Q: The target is a hemerythrin-like domain-containing protein from Rhodospirillales, possibly a single domain of it: MAFIQWDKSFSVGTTALDADHRRLIEILNRIYDSWQIDPSKVELDQLFDELLDYTDGHFNREESKLAARDYADLAAHHAQHERLREMVMAFRARHLAGNKPDALTEDMAKFLKTWLMDHILVEDMKYKSLFTAQP

The starting binder is a nanobody, numbered sequentially along its chain: EVQLVESGGGLVQAGGSLRLFCAASGFTVSSYIMAWLRQAPGKRREWVALILRDGFINYADSVKDRFTISRDNAKNTVSLQMNSLKPEDTAIYFCARIGKGRIDLWGQGTQVTVSS

Predicted structure:
Amino acid sequence: MAFIQWDKSFSVGTTALDADHRRLIEILNRIYDSWQIDPSKVELDQLFDELLDYTDGHFNREESKLAARDYADLAAHHAQHERLREMVMAFRARHLAGNKPDALTEDMAKFLKTWLMDHILVEDMKYKSLFTAQP
Amino acid sequence: EVQLVESGGGLVQAGGSLRLFCAASGFTVSSYIMAWLRQAPGKRREWVALILRDGFINYADSVKDRFTISRDNAKNTVSLQMNSLKPEDTAIYFCARIGKGRIDLWGQGTQVTVSS
């Protein structure tokens, strides 16, 4: 059973951003799976790199689409994105400093699941009508 | 020279309080993620608290509600208020700077010893 199971409640009204969110969910599911099977810092290094790369790409795409539609809360939305980036960098720094991967994986997985669920299901839903209001 | 210098450690009885300070030179603390870590004898180094550039704070569960990290941008310091201290809080406490997803600067550490 996946750590986070995609369903229609996650949709923010555009295929492109929904695809990005699915990729982030896949990254989180791999972190959870690694933690459940055999935590290894080598796999965590790759997952941290993937997560930072995907959040950079996804956040830029999302913010560009919101800017093009004059989303009123764009600055607050951007600040939420920057906070996630910094928390991921802090978790990576913990991992590289020699902490055991399993402890780092558990903390990161719980933080990221809570953040992703709150962000997509609450914060991103605030902009859903910008994409679904047009025929 | 870029450095971090911790101070404020010492011997304290269980239930007591201490405040640690971390003075930064050669860079501005508000431009980086700053953290406190600790290492007890015979144990691995563990995370205590962090403060992001925007001021968001995260604590290890073992110290939550007892420890408070803060940043003073005017003095260019980070501090750790430690209340309700327990013998298991005995450790060397390190201040750290995080850049680009890694700790790139460490302090020398300050010893905190909590007696029963």
């Amino acid at each position: 059973m996946a750590f986070i199971q995609w369903d229609k409640s996650f949709s923010v009204g555009t295929t492109a951003l929904d695809a990005d969110h699915r990729r982030l969910i896949e990254i989180l599911n791999r972190i959870y799976d690694s933690w459940q099977i055999d935590p290894s810092k080598v796999e965590l290094d790759q997952l941290f790199d993937e997560l930072l790369d995907y959040t950079d790409g996804h956040f830029n795409r999302e913010e560009s689409k919101l800017a093009a539609r004059d989303y009123a809360d764009l600055a607050a939305h951007h600040a939420q994105h920057e906070r996630l980036r910094e928390m991921v960098m802090a978790f990576r720094a913990r991992h590289l400093a020699g902490n055991k991967p399993d402890a780092l994986t558990e903390d990161m997985a719980k933080f990221l699941k809570t953040w992703l669920m709150d962000h997509i299901l609450v914060e991103d839903m605030k902009y859903k009508s910008l994409f679904t209001a047009q025929p | 020279e870029v450095q971090l210098v911790e101070s404020g450690g010492g011997l304290v009885q269980a239930g007591g309080s201490l405040r640690l300070f971390c003075a930064a030179s050669g860079f501005t603390v508000s431009s980086y993620i700053m953290a406190w870590l600790r290492q007890a004898p015979g144990k691995r180094r563990e995370w205590v608290a962090l403060i992001l550039r925007d001021g968001f704070i995260n604590y290890a569960d073992s110290v939550k509600d007892r420890f408070t990290i803060s940043r003073d941008n005017a003095k260019n310091t980070v501090s750790l208020q430690m209340n309700s201290l327990k013998p298991e809080d005995t450790a060397i406490y390190f201040c750290a700077r995080i850049g680009k997803g890694r700790i790139d600067l460490w302090g020398q550490g300050t010893q905190v010893t909590v007696s029963s």

A: All structures and effects described here are computed predictions, and none has been confirmed by experiment.

Q: The first trial makes the binder replacements L50F/D54Y/I98L. What happens?

A: Predicted affinity falls sharply. In the starting design, L50 in CDR2 grazes target M87 and A90, D54 forms a salt bridge with target R83, and I98 in CDR3 rests on target A93. The variant cannot be placed reliably on the target. Losing the charge pair or adding bulk could be responsible, but the three changes cannot be separated. The starting design remains the parent.

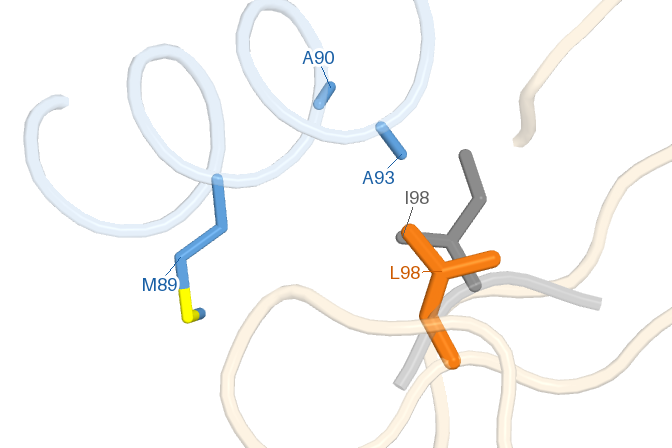
I98L beside target M89, A90 and A93, with the old side chain gray, the new one orange and target residues blue. Dashes in these pictures mark polar contacts in a single prediction; only those that persist from model to model count as bonds in the text.

Q: What about L50N alone?

A: It scores above the parent and is carried forward. Leucine brushes target M87 and A90, while asparagine brushes only A90. A polar side chain may suit a position that makes so little hydrophobic contact, though the contacts do not explain the gain.

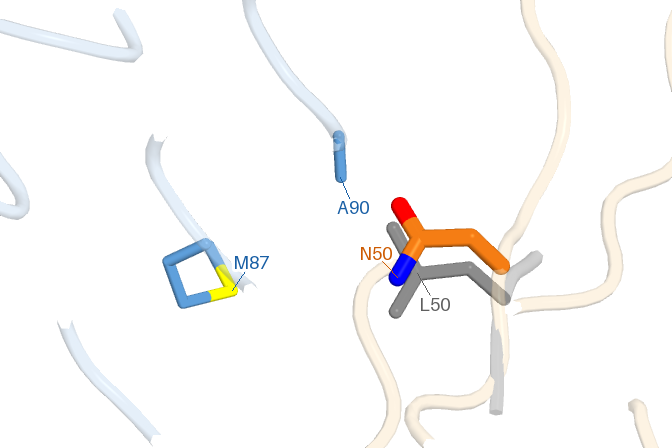
L50N with target M87 and A90.

Q: How does R53T in CDR2 fare?

A: Computed binding is about unchanged, so the parent stays. Arginine forms salt bridges with target E82 and E86. Threonine gives these up but keeps the backbone hydrogen bond and close contact with E86, and adds a side-chain hydrogen bond to it. That short polar link seems to compensate for the lost charge.

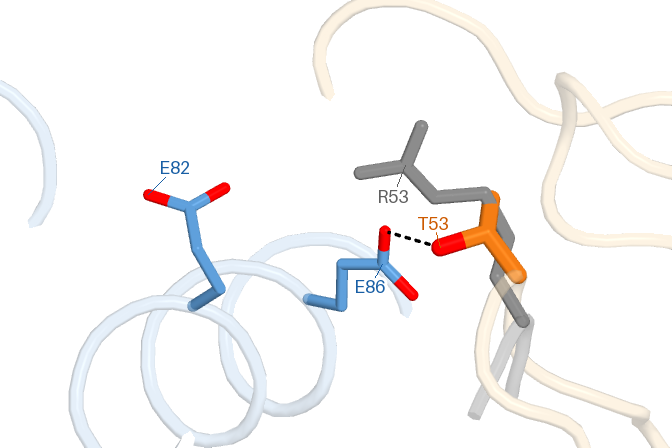
R53T with target E82 and E86.

Q: And L52M, one position earlier?

A: It is computed to be strongly unfavorable and is dropped. Leucine sits against target E86 and M87, whereas the methionine variant has no dependable modelled placement. Both residues are hydrophobic, so leucine's branched shape may be what matters.

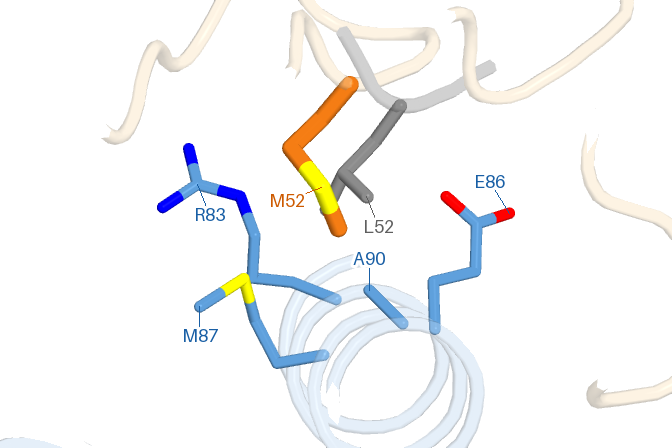
L52M with target R83, E86, M87 and A90.

Q: What does I103V do in CDR3?

A: It scores level with the parent and is not kept. Isoleucine lightly touches target A93 and A97, and the shorter valine reaches only A93. Such a marginal contact appears to count for little.

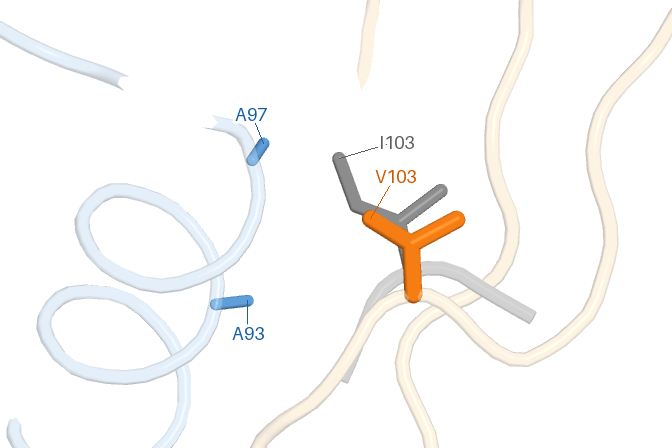
I103V with target A93 and A97.

Q: Suppose the trial is R53T/R102Q/I103V.

A: Predicted affinity rises, and this becomes the parent. T53 again trades salt bridges for a hydrogen bond to target E86, and V103 stays marginal. Binder R102 lies against target L96 but puts a positive charge near target R92, while neutral glutamine only skims R92, A93 and L96. Binder W47 also gains contact with A93, and binder G101 a backbone hydrogen bond to R92. Since the other two replacements are neutral alone, relief of charge repulsion is a plausible cause, but R102Q is not tested by itself.

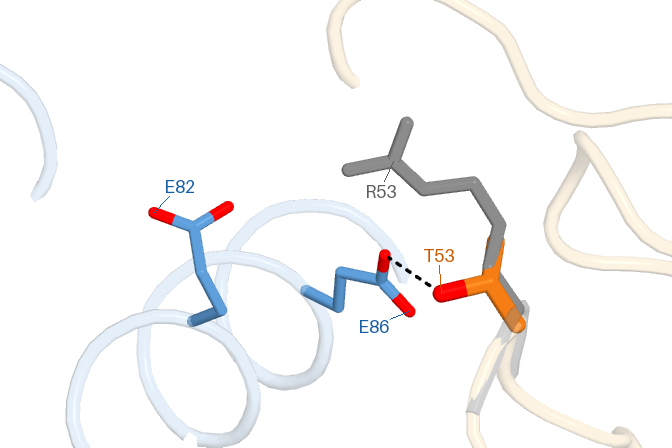
R53T with target E82 and E86.

Q: What is the effect of L52G?

A: Computed binding goes down steeply. Glycine loses leucine's hold on target M87 and hardly meets E86. Binder N58 also loses M87, and binder D54 ends up near the like-charged E86. Leucine seems to support the seating of its neighbors, and it stays.

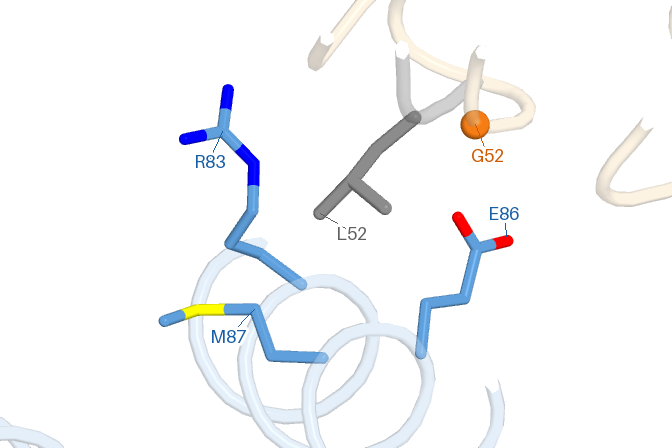
L52G with target R83, E86 and M87.

Q: And L52A?

A: This too scores far below the parent. Alanine only grazes target E86, binder N58 again loses M87, and D54 again approaches E86. A methyl group apparently cannot fill the space that leucine occupies.

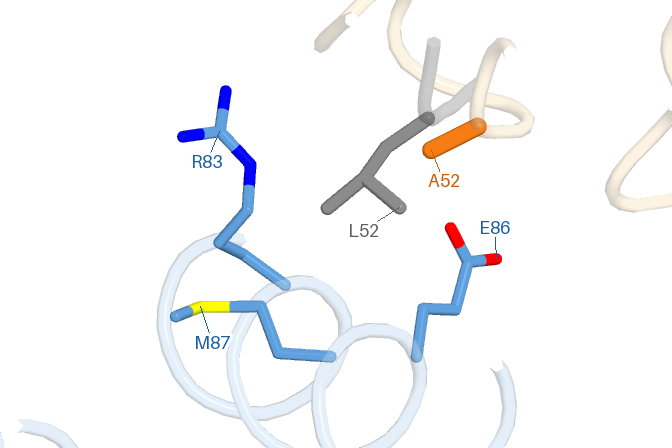
L52A with target R83, E86 and M87.

Q: How does F56I in CDR2 compare?

A: By the model, it is much less likely to bind. Phenylalanine lies across target R83 and M87, but isoleucine keeps only R83, and binder D54 comes close to E86. The broad ring probably spans a surface that a compact aliphatic group cannot, so the parent keeps F56.

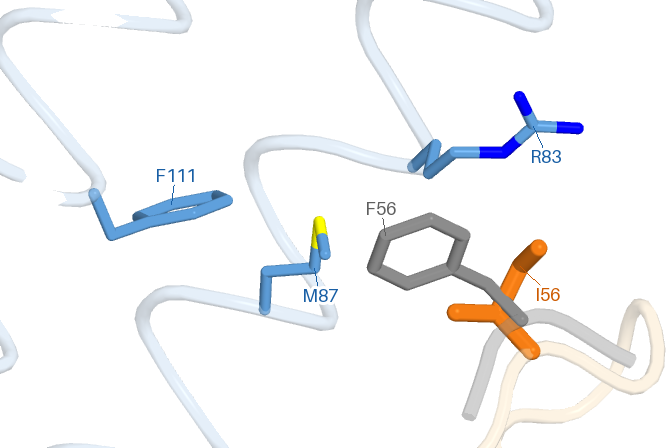
F56I with target R83, M87 and F111.

Q: What happens with T53G?

A: Predicted affinity falls, and T53 stays. Glycine retains the backbone hydrogen bond to target E86 but loses threonine's side-chain bond and close contact, while binder D54 again nears that acid. The backbone bond alone seems insufficient.

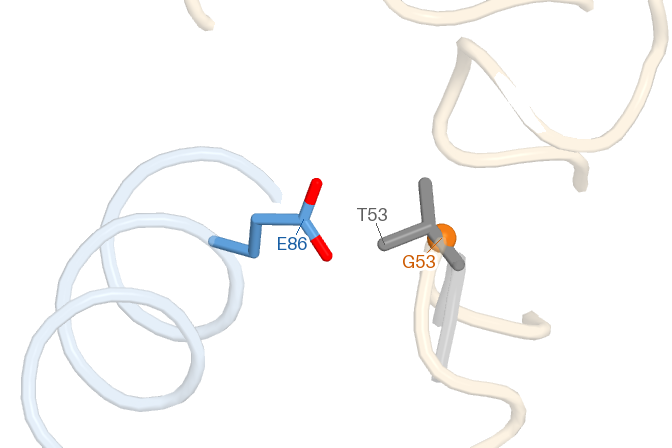
T53G with target E86.

Q: And N58H, also in CDR2?

A: Computed binding goes up, and the replacement joins the parent. Asparagine rests only on target M87. Histidine keeps that contact, reaches F91 and D107, and hydrogen-bonds to D107, while binder F56 gains target F111. A ring with polar nitrogens is a reasonable match for a hydrophobic patch bordered by an acid.

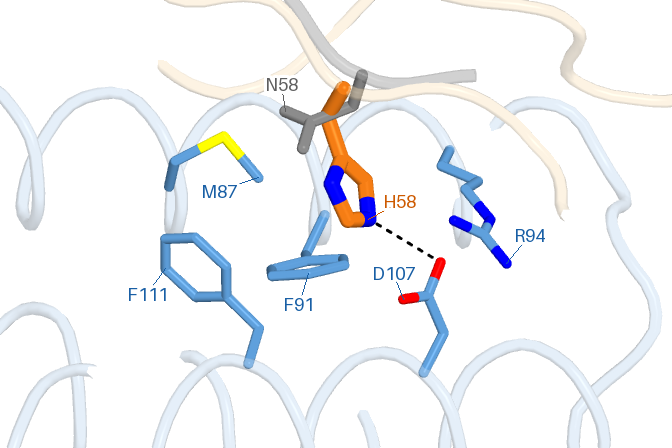
N58H with target M87, F91, R94, D107 and F111.

Q: What comes of T53I/D54R/F56E?

A: The combination is computed to be very unfavorable and is discarded. I53 loses the side-chain hydrogen bond to target E86. R54 gives up the salt bridge with R83 and lies against target A79 and E82. E56 takes over the R83 bridge but abandons M87 and F111. Binder L52 loses R83 and M87, and H58 loses its bond to D107, although binder I33 gains target M89. Relocating the charge pair apparently cannot offset these losses, and no single replacement can be blamed.

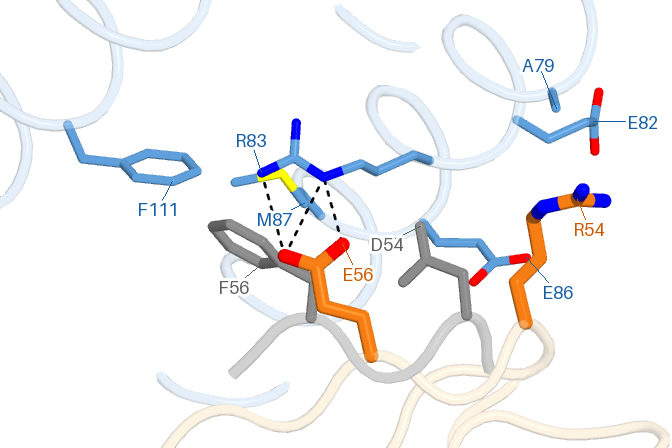
F56E and D54R with target A79, E82, R83, E86, M87 and F111.

Q: What about D54P?

A: Predicted affinity drops a long way, so D54 stays. Proline loses the salt bridge to target R83 and just brushes E86, and binder G101 loses its backbone bond to R92. The missing charge probably matters, though proline may also distort the loop.

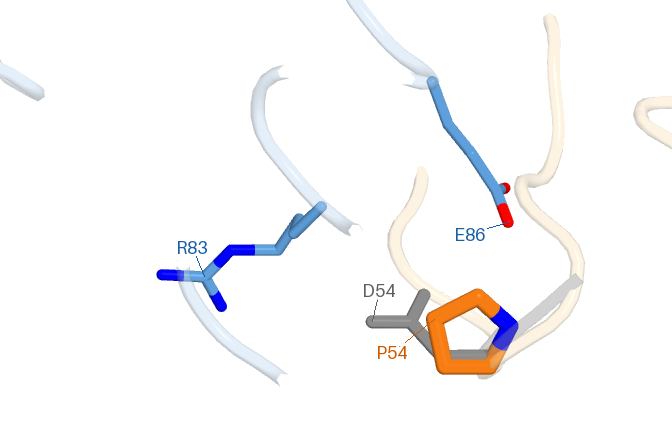
D54P with target R83 and E86.

Q: How does I33V/K100A/V103I do?

A: It scores about the same, and the parent is retained. In CDR1, valine rests on target E86 as isoleucine does. In CDR3, A100 lacks the backbone hydrogen bond that K100 makes to target R92, and merely skims M89 and R92. I103 adds a faint touch on A97, and binder I98 gains A90. These changes may be individually minor or may cancel.

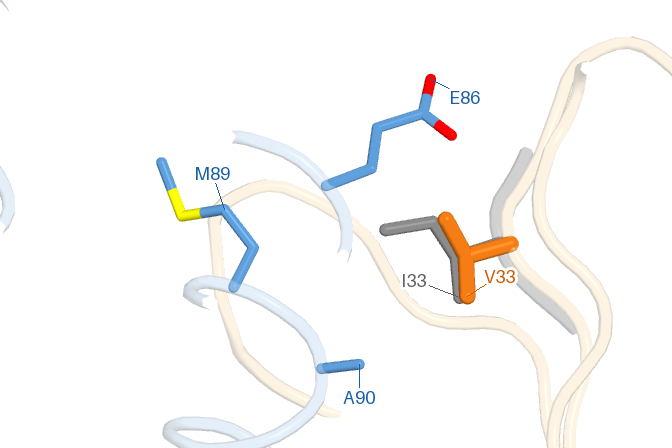
I33V with target E86, M89 and A90.

Q: And I33P/F56K/K100M?

A: It is far less likely to bind, by the model, and is set aside. In the parent, I33 meets target E86, F56 covers R83, M87 and F111, and K100 bonds to R92. The variant's position on the target is too uncertain to assign contacts. Lysine in place of the ring near positive R83 is a suspect, as is proline in CDR1, but neither is isolated.

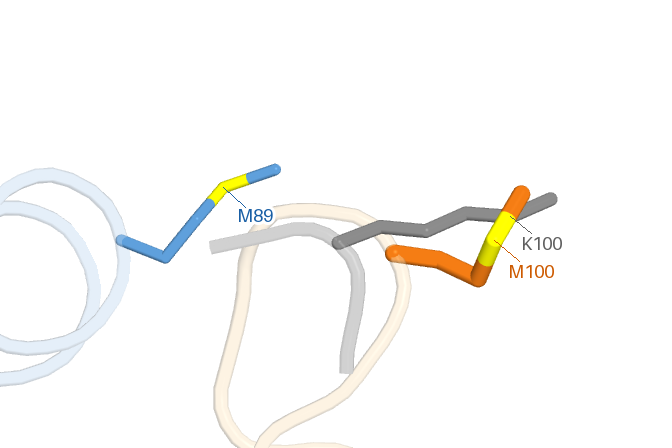
K100M near target M89, with the variant laid onto the earlier design's pose.

Q: What does H58F/G101A/Q102R give?

A: It scores below the parent and is not adopted. F58 keeps target M87, F91 and D107 and adds F111, but cannot hydrogen-bond to D107. A101 keeps the backbone bond with A93 and lies against M89 and R92, yet loses the bond to R92. R102 settles against L96, and binder I33 gains M89. The extra contact may not repay the lost hydrogen bonds, though the individual effects are unresolved.

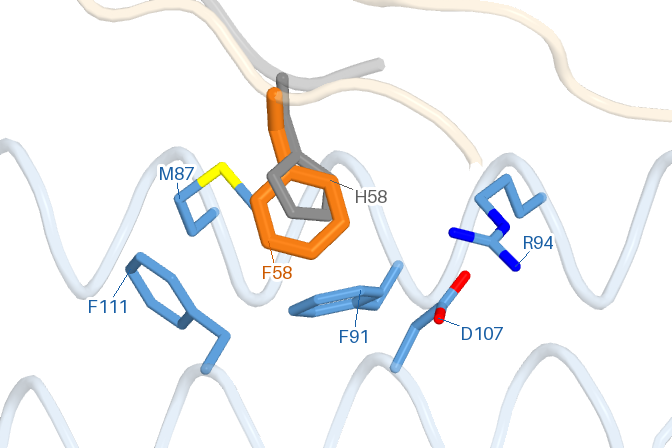
H58F with target M87, F91, R94, D107 and F111.

Q: Which design is best overall?

A: The one carrying L50N/R53T/N58H/R102Q/I103V. It scores far above the start, with a confidently predicted interface: EVQLVESGGGLVQAGGSLRLFCAASGFTVSSYIMAWLRQAPGKRREWVANILTDGFIHYADSVKDRFTISRDNAKNTVSLQMNSLKPEDTAIYFCARIGKGQVDLWGQGTQVTVSS

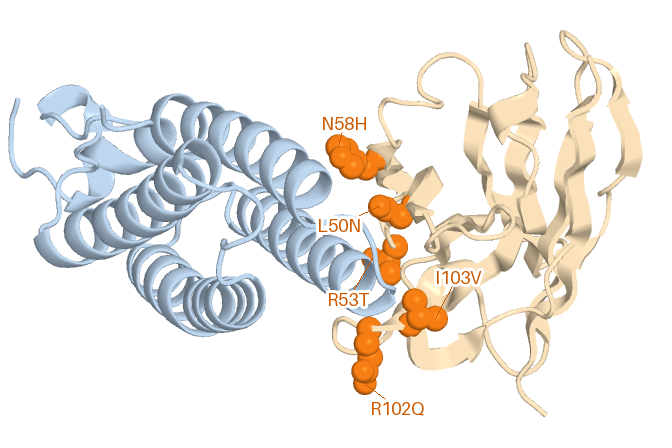
The whole final complex, with the target pale blue, the binder pale orange and side chains that differ from the start as orange spheres.

Q: What does this target want from a binder?

A: The predictions favor a CDR2 closely fitted to the helical surface around target R83, E86 and M87. On the binder, that means leucine at 52, an acid at 54 to pair with R83, and an aromatic ring at 56 covering M87 and F111. Position 53 suits a side chain that bonds to E86, either threonine or arginine. At 58, histidine combines contact with M87 and F91 with a hydrogen bond to D107, and at 50 asparagine is preferred to leucine.

CDR3 contributes I98 against target A93 and backbone bonds to R92 and A93, while framework R44 and W47 meet target G98 and R94. Glycine at binder 101 and a neutral residue at 102 are favored, though only on evidence from combined replacements. Position 103 accepts isoleucine or valine.

The predictions argue against shrinking or unbranching L52, removing the ring at 56, putting glycine at 53 or proline at 54, and probably against placing like charges near target E86 or R92.